A lysine at the end of a helical stretch is the most distinctive residue of this site, offering a binder a positive charge, a long hydrocarbon stem and a backbone open to hydrogen bonds. It belongs to the target, a stress-response A/B barrel domain-containing protein from Physocladia obscura. All structures here are predicted, and every change in binding is a computer model's estimate, not a measurement.

Target sequence: MPVLHTVAFKLVAATATQITAAQTSLAALSEIPGCRWVRFGETFTTERARGYTHQLVAEFESREALQIYATHPAHLAFITTHLKPLFDLSSTLALDIDF

Starting antibody Fv: VH: EVKLLESGGGLVQPGGSLKLSCAASGFTFGEVYMNWVRQAPGKGLEWIGEIHPNSNRTNYTPSLKDKFIISRDNAKNTLYLQMIKVRSEDTALYYCVRFPTPNEDPESWGQGTLVTVSA VL: QAVVTQESALTTSPGETVTLTCRSSTGGGLWDTIANWVQEKPDHLFTGLIGGNTYREPGVPARFSGSLIGDKAALTITGAQTEDEAIYFCALDLYYLVVFGGGTKLTVL

Modelled complex:
Amino acid sequence: MPVLHTVAFKLVAATATQITAAQTSLAALSEIPGCRWVRFGETFTTERARGYTHQLVAEFESREALQIYATHPAHLAFITTHLKPLFDLSSTLALDIDF
Amino acid sequence: EVKLLESGGGLVQPGGSLKLSCAASGFTFGEVYMNWVRQAPGKGLEWIGEIHPNSNRTNYTPSLKDKFIISRDNAKNTLYLQMIKVRSEDTALYYCVRFPTPNEDPESWGQGTLVTVSA
Amino acid sequence: QAVVTQESALTTSPGETVTLTCRSSTGGGLWDTIANWVQEKPDHLFTGLIGGNTYREPGVPARFSGSLIGDKAALTITGAQTEDEAIYFCALDLYYLVVFGGGTKLTVL
């Protein structure tokens, strides 16, 4: 069964250049086997966002594909290069559903 | 060649304060997270915390949060650890560490500086 | 917070293959972590061996390898040598918190 993977983040500080670099780097994540697509962006609604500012959403072919993605070197590099410096990763909210 | 050199250790009484330093060279200091790790006599390793490359943003082991302040001076390539109201269990070797990340230089450790807390 | 568990001690012989393991007490596997391995030799000499779960640090002998096996991180020494007698720590990096295991004392007889 395909999986929808949703992660929400709270921004600490970023320049527009850093956010653009993160967007550009999504291509490397979408190349991971079993990853159908990945999207990353800032919420345009804030009143009910509870301080979260950004989300990453991805679809995987299966739960196994999500696990391959989670430990893949490209994913580790994306987190360390583009997420950790910009976001409070201790507050990350992650939800996974079959669909 | 990467070098990390800790200093400022010594004898301190319980309830005292001490500030440790780590001089870094051989890499672009202001582009990497830096860490403090300690090892009490006969014990394993304990991560104290880390500091962001370009800000005062820090993360600590939760139980140690109120005992230490990590700071850095990128103009001087120096990492600091302020110890607050030390206790006997804070006796340890204190290490300055750069952990590996993708596309970065290898993991690097200093030689450590000894802090002894004794009445 | 998570407790990281390693074997307290292992004994091997020169030429043998030995695997050291590292797991988190959370039981959910290593989904949001990076495992790093470091060697401690006498007088507190620390040498990074493996970063990013599997990446062998430059200058580290090819007999050392890192892997993920089920819910554990593993350090394998293929053809152990007497100089490999040391304490081996794993560090699980959760991106905002690093937790060390208790270390494995490897004896090579």

Numbering runs sequentially along each chain. Antibody residues are marked heavy or light, and the rest are the target's. At the start, the lysine, Lys84, forms a salt bridge with heavy Glu50 and also meets heavy Tyr33, heavy Arg57 and the backbone of light Tyr95. Each variant is compared with the parent sequence, the best design up to that point.

What happens with heavy R57K and light N53T? This variant is expected to be a much weaker binder. Heavy Arg57 rests against Val12 and hydrogen-bonds to the Lys84 backbone, while lysine does neither. Light Thr53 settles against Thr71, but the pose shifts and light Tyr95 loses Thr80 and Leu89. Positive charge alone may not replace arginine's branched, hydrogen-donating tip.

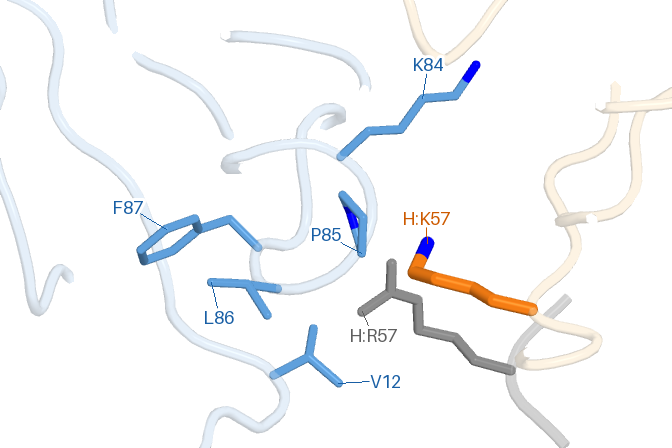
Heavy R57K near Val12, Lys84 and Pro85, with the old side chain gray, the new one orange and target residues blue. The close-ups each come from a single predicted structure, whose polar contacts are dashed; only those that persist from model to model count as bonds in the text.

How do light W31R and light Y95F fare? A stronger binder is expected, and this becomes the parent sequence. Light Arg31 gives up tryptophan's contact with Leu66 but hydrogen-bonds to Gln67. Light Phe95 keeps Ile79 and trades Thr80 and Leu89 for Leu76, a greasy setting that plausibly suits a ring without a hydroxyl. Light Asp32 also gains a backbone hydrogen bond with Ala70. Either edit could be responsible.

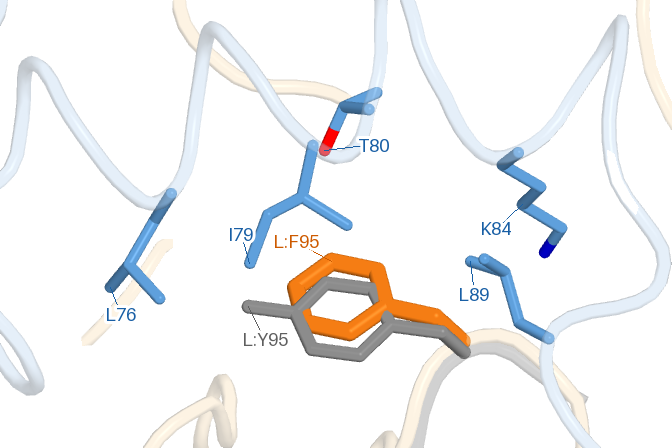
Light Y95F beside Leu76, Ile79, Thr80 and Leu89.

What about heavy H52F with heavy P106S? The pair is expected to make a stronger binder, and both edits are carried forward. Heavy position 52 exchanges a hydrogen bond to the Pro85 backbone for contact with Lys84, whose stem may favor a nonpolar neighbor. Light Asp32 gains a hydrogen bond to His75. Heavy position 106 has no lasting target contact either way, though it could act indirectly.

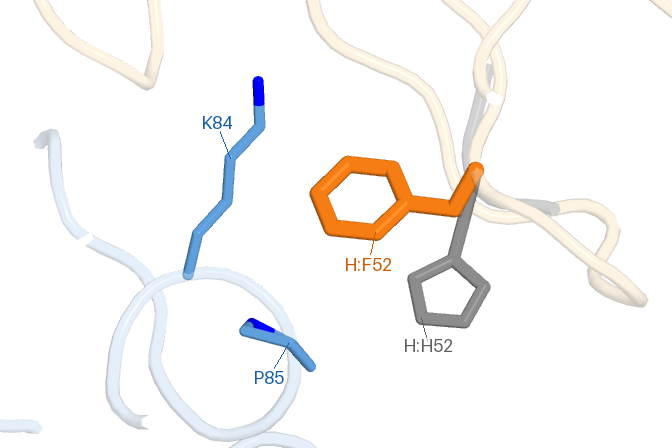
Heavy H52F beside Lys84 and Pro85.

What follows from heavy Y33L and light R31L? Expect a weaker binder, so the parent sequence stays. Heavy Tyr33 lies against Lys84, which the shorter leucine only grazes. Light Leu31 still meets Gln67 and Ala70, but neighboring light Asp32 loses its backbone bond to Ala70. Both losses may matter.

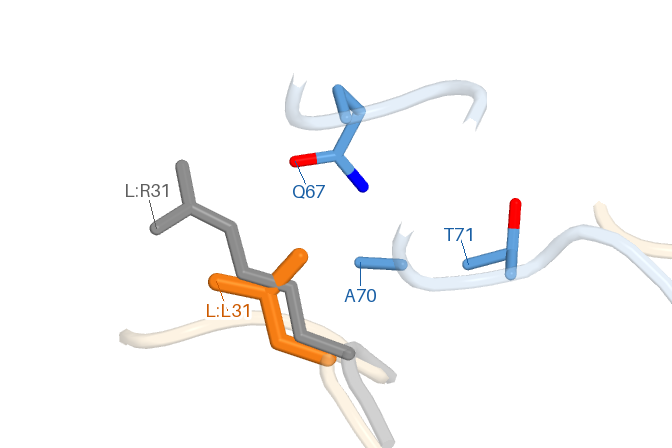
Light R31L near Gln67, Ala70 and Thr71.

How does the site take light N53W and light F95L? The result is expected to be a much weaker binder. Light Trp53 leans on Thr71, while light Leu95 keeps Ile79 and swaps Leu76 for Leu89. Light Arg31 gains a salt bridge to target Asp96, but light Asp32 loses its bond to His75. Removing the ring beside Leu76 is one plausible cause, and tryptophan's bulk is another.

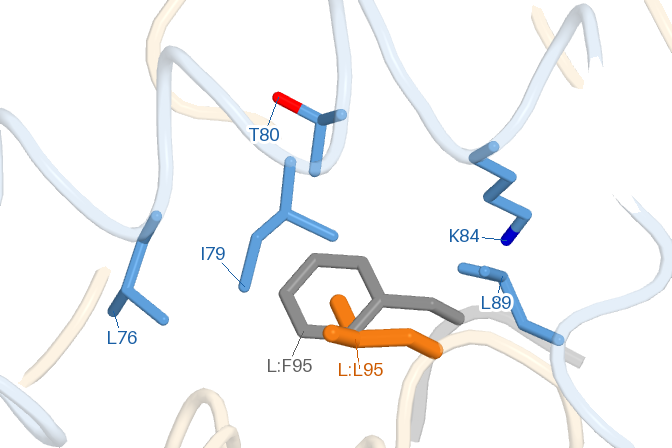
Light F95L among Leu76, Ile79 and Leu89.

What do heavy P102G and light F95I bring? They are expected to yield a far weaker binder. Glycine gives up proline's fit against Ala77 and Thr80 and probably loosens the loop. Light Ile95 leaves Leu76 and Ile79 for Lys84 and Leu89. Heavy Arg57 loses Val12 and Phe87, and the His75 bond goes too. New hydrogen bonds to Thr80 apparently do not compensate.

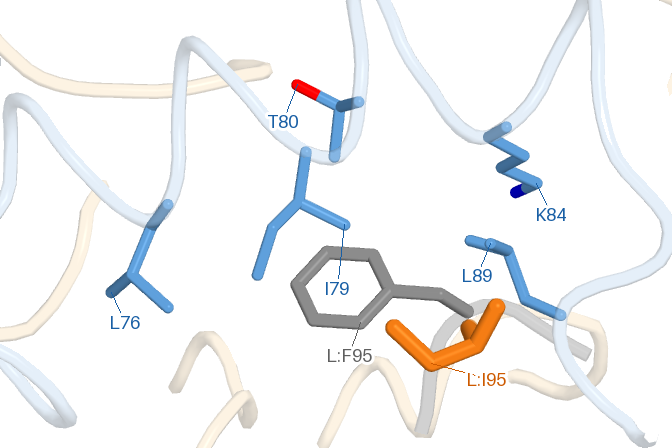
Light F95I with Leu76, Ile79, Lys84 and Leu89.

Where do heavy N103H and light G28S lead? Predicted binding is about the same, and neither is kept. Heavy His103 turns a faint touch on Thr81 into a hydrogen bond, while light Ser28 loses a marginal contact with Gln67. The new bond may do little more than replace one with water.

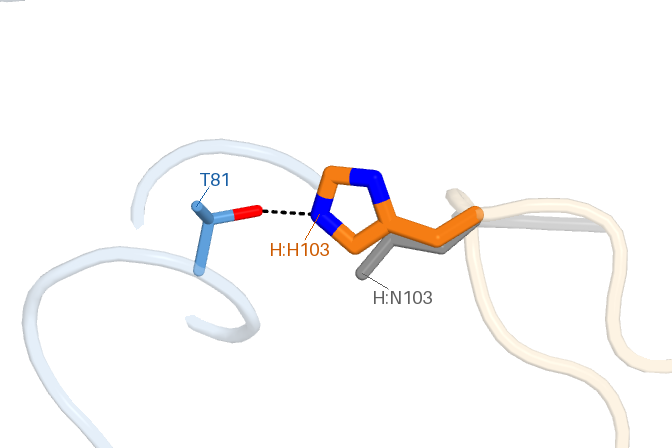
Heavy N103H next to Thr81.

What comes of heavy F52L and light L30M? The variant is expected to bind about as well as the parent sequence, which stays. Heavy Leu52 sits against Lys84 as phenylalanine does, suggesting that this contact needs no aromatic ring. Light Met30, like the leucine before it, only skims the surface around Thr71.

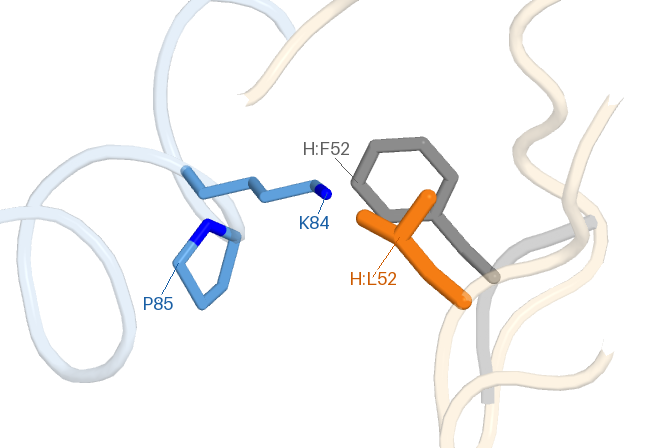
Heavy F52L beside Lys84 and Pro85.

How about heavy V32F and heavy D105P? No real change in binding is expected, and both are set aside. Neither position holds a contact with the target, before or after. Light Asp32 loses its hydrogen bond to His75, which suggests that this loss alone does not explain the large setbacks in other variants.

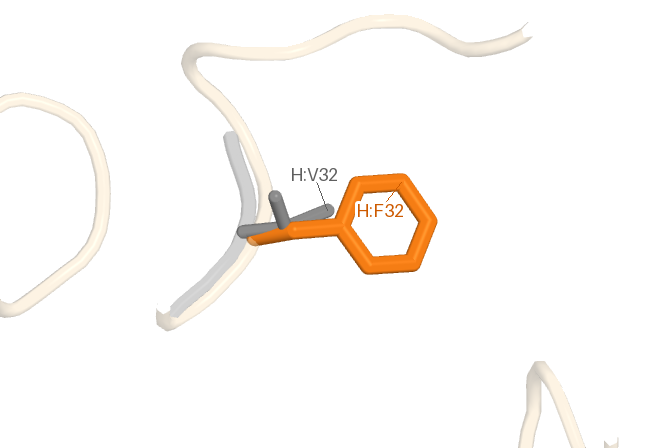
Heavy V32F, with no target residue close enough to draw.

What if serines enter through heavy Y33S and light F95S? A much weaker binder is expected. Heavy Ser33 no longer reaches Lys84. Light Ser95 loses the close fit with Leu76 and Ile79, along with its backbone bond to Lys84. Light Asp93 gains a salt bridge to that lysine, seemingly a poor exchange for two broad rings.

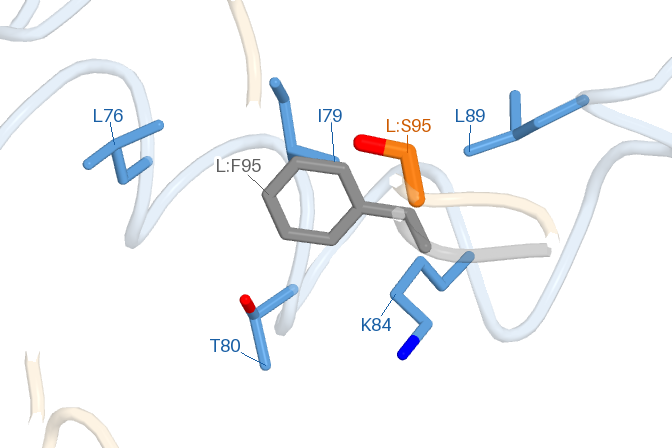
Light F95S near Leu76, Ile79 and Lys84.

What is the effect of heavy R57Q with light D32E? This design is expected to be a weaker binder. In the parent sequence, heavy Arg57 touches Val12 and bonds to the backbones of Lys84, Pro85 and Phe87. Glutamine, shorter and with fewer hydrogen donors, makes none of those bonds. Light Glu32 keeps the Ala70 backbone bond but rests against His75 without hydrogen-bonding. Heavy Arg57 is the likelier loss, though it is not tested alone.

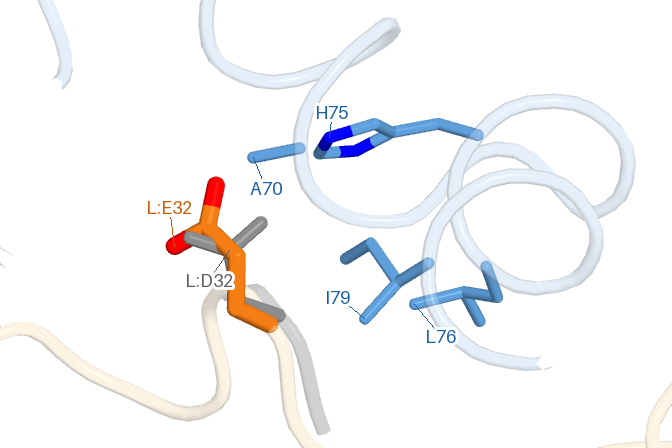
Light D32E near Ala70, His75 and Ile79.

How do heavy F52Y and light Y96W compare? Expected binding stays level, and the parent sequence is retained. Heavy Tyr52 remains against Lys84 and adds a hydrogen bond to its backbone. Light Trp96 covers Leu89 and Ser90 just as tyrosine does. Both positions seem to tolerate a larger aromatic side chain.

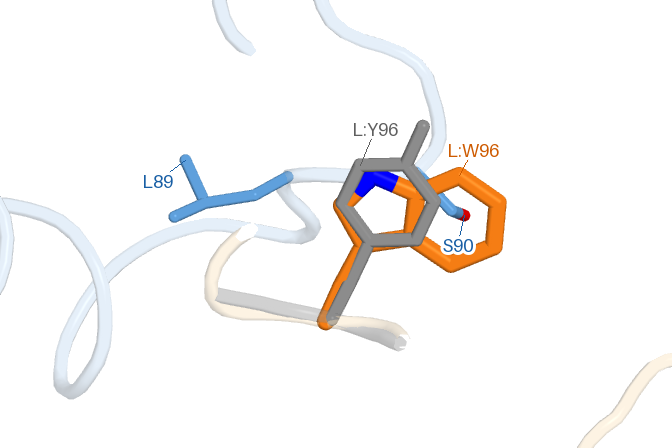
Light Y96W beside Leu89 and Ser90.

What results from heavy F52I and heavy P102L? Together they are expected to give a weaker binder. Heavy Ile52 scarcely reaches Lys84, although leucine manages it, so branching near the backbone may fit poorly. Heavy Leu102 keeps Ala77 but trades Thr80 for Leu76, and it lacks proline's rigidity. Heavy Arg57 also loses its bond to Phe87.

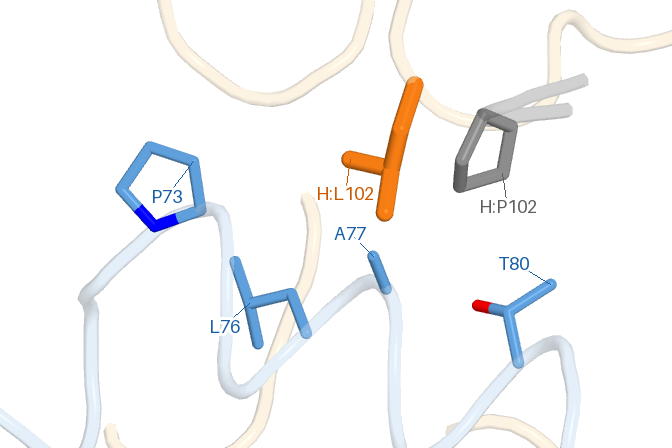
Heavy P102L near Leu76, Ala77 and Thr80.

What happens when heavy R57Q comes with light Y96L? The expectation is a much weaker binder. Glutamine again forfeits arginine's backbone bonds, and here Val12 is out of reach. Light Leu96 still meets Leu89 and Ser90, while light Asp32 loses its His75 bond. The drop exceeds that of the other heavy R57Q variant, hinting that a ring helps at light 96, but the contacts do not settle this.

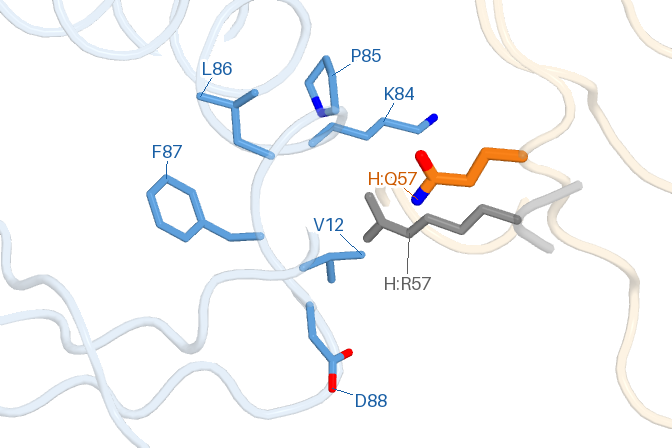
Heavy R57Q with Val12, Lys84, Pro85 and Phe87.

What do light T33V and light N53T do? Binding is predicted to be essentially unchanged, and neither is adopted. Light Val33 brushes Leu76 as threonine does, and light Thr53 sheds only faint contacts. Since light N53T seems tolerated here, heavy R57K is the likelier cause of the setback when those two are paired.

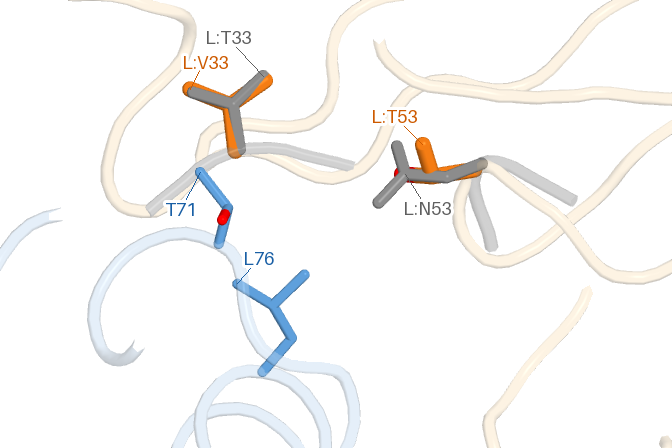
Light N53T and light T33V near Thr71 and Leu76.

The best design overall carries heavy H52F, heavy P106S, light W31R and light Y95F. It is expected to be a much stronger binder than the starting antibody, and its interface is predicted with confidence.

Final sequence: VH: EVKLLESGGGLVQPGGSLKLSCAASGFTFGEVYMNWVRQAPGKGLEWIGEIFPNSNRTNYTPSLKDKFIISRDNAKNTLYLQMIKVRSEDTALYYCVRFPTPNEDSESWGQGTLVTVSA VL: QAVVTQESALTTSPGETVTLTCRSSTGGGLRDTIANWVQEKPDHLFTGLIGGNTYREPGVPARFSGSLIGDKAALTITGAQTEDEAIYFCALDLFYLVVFGGGTKLTVL

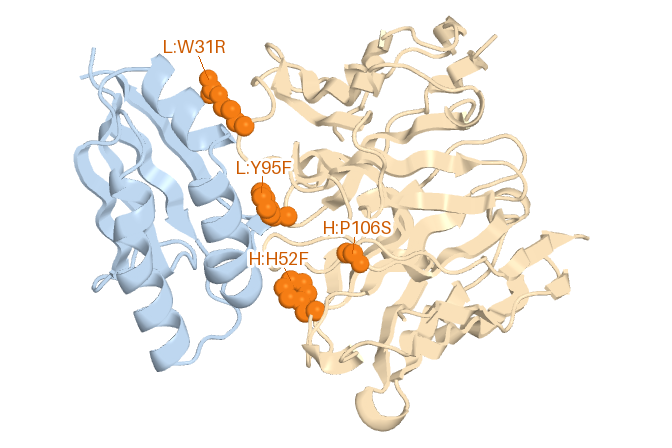
The whole final complex, with the target pale blue, the binder pale orange and side chains that differ from the start as orange spheres.

The predictions favor a binder that surrounds Lys84, with heavy Glu50 for its charge, a ring at heavy 33, and phenylalanine, tyrosine or leucine at heavy 52. They favor arginine at heavy 57 to bond with the nearby backbone, phenylalanine at light 95 against Leu76 and Ile79, and proline at heavy 102 against Ala77 and Thr80. Light Arg31 and light Asp32 hold the region around Gln67 and Ala70, while an aromatic side chain at light 96 covers Leu89 and Ser90.

Because the edits come in pairs, these preferences are inferences. They argue against shortening heavy Arg57, replacing heavy Pro102, or exchanging the rings at heavy 33 and light 95 for small or aliphatic side chains.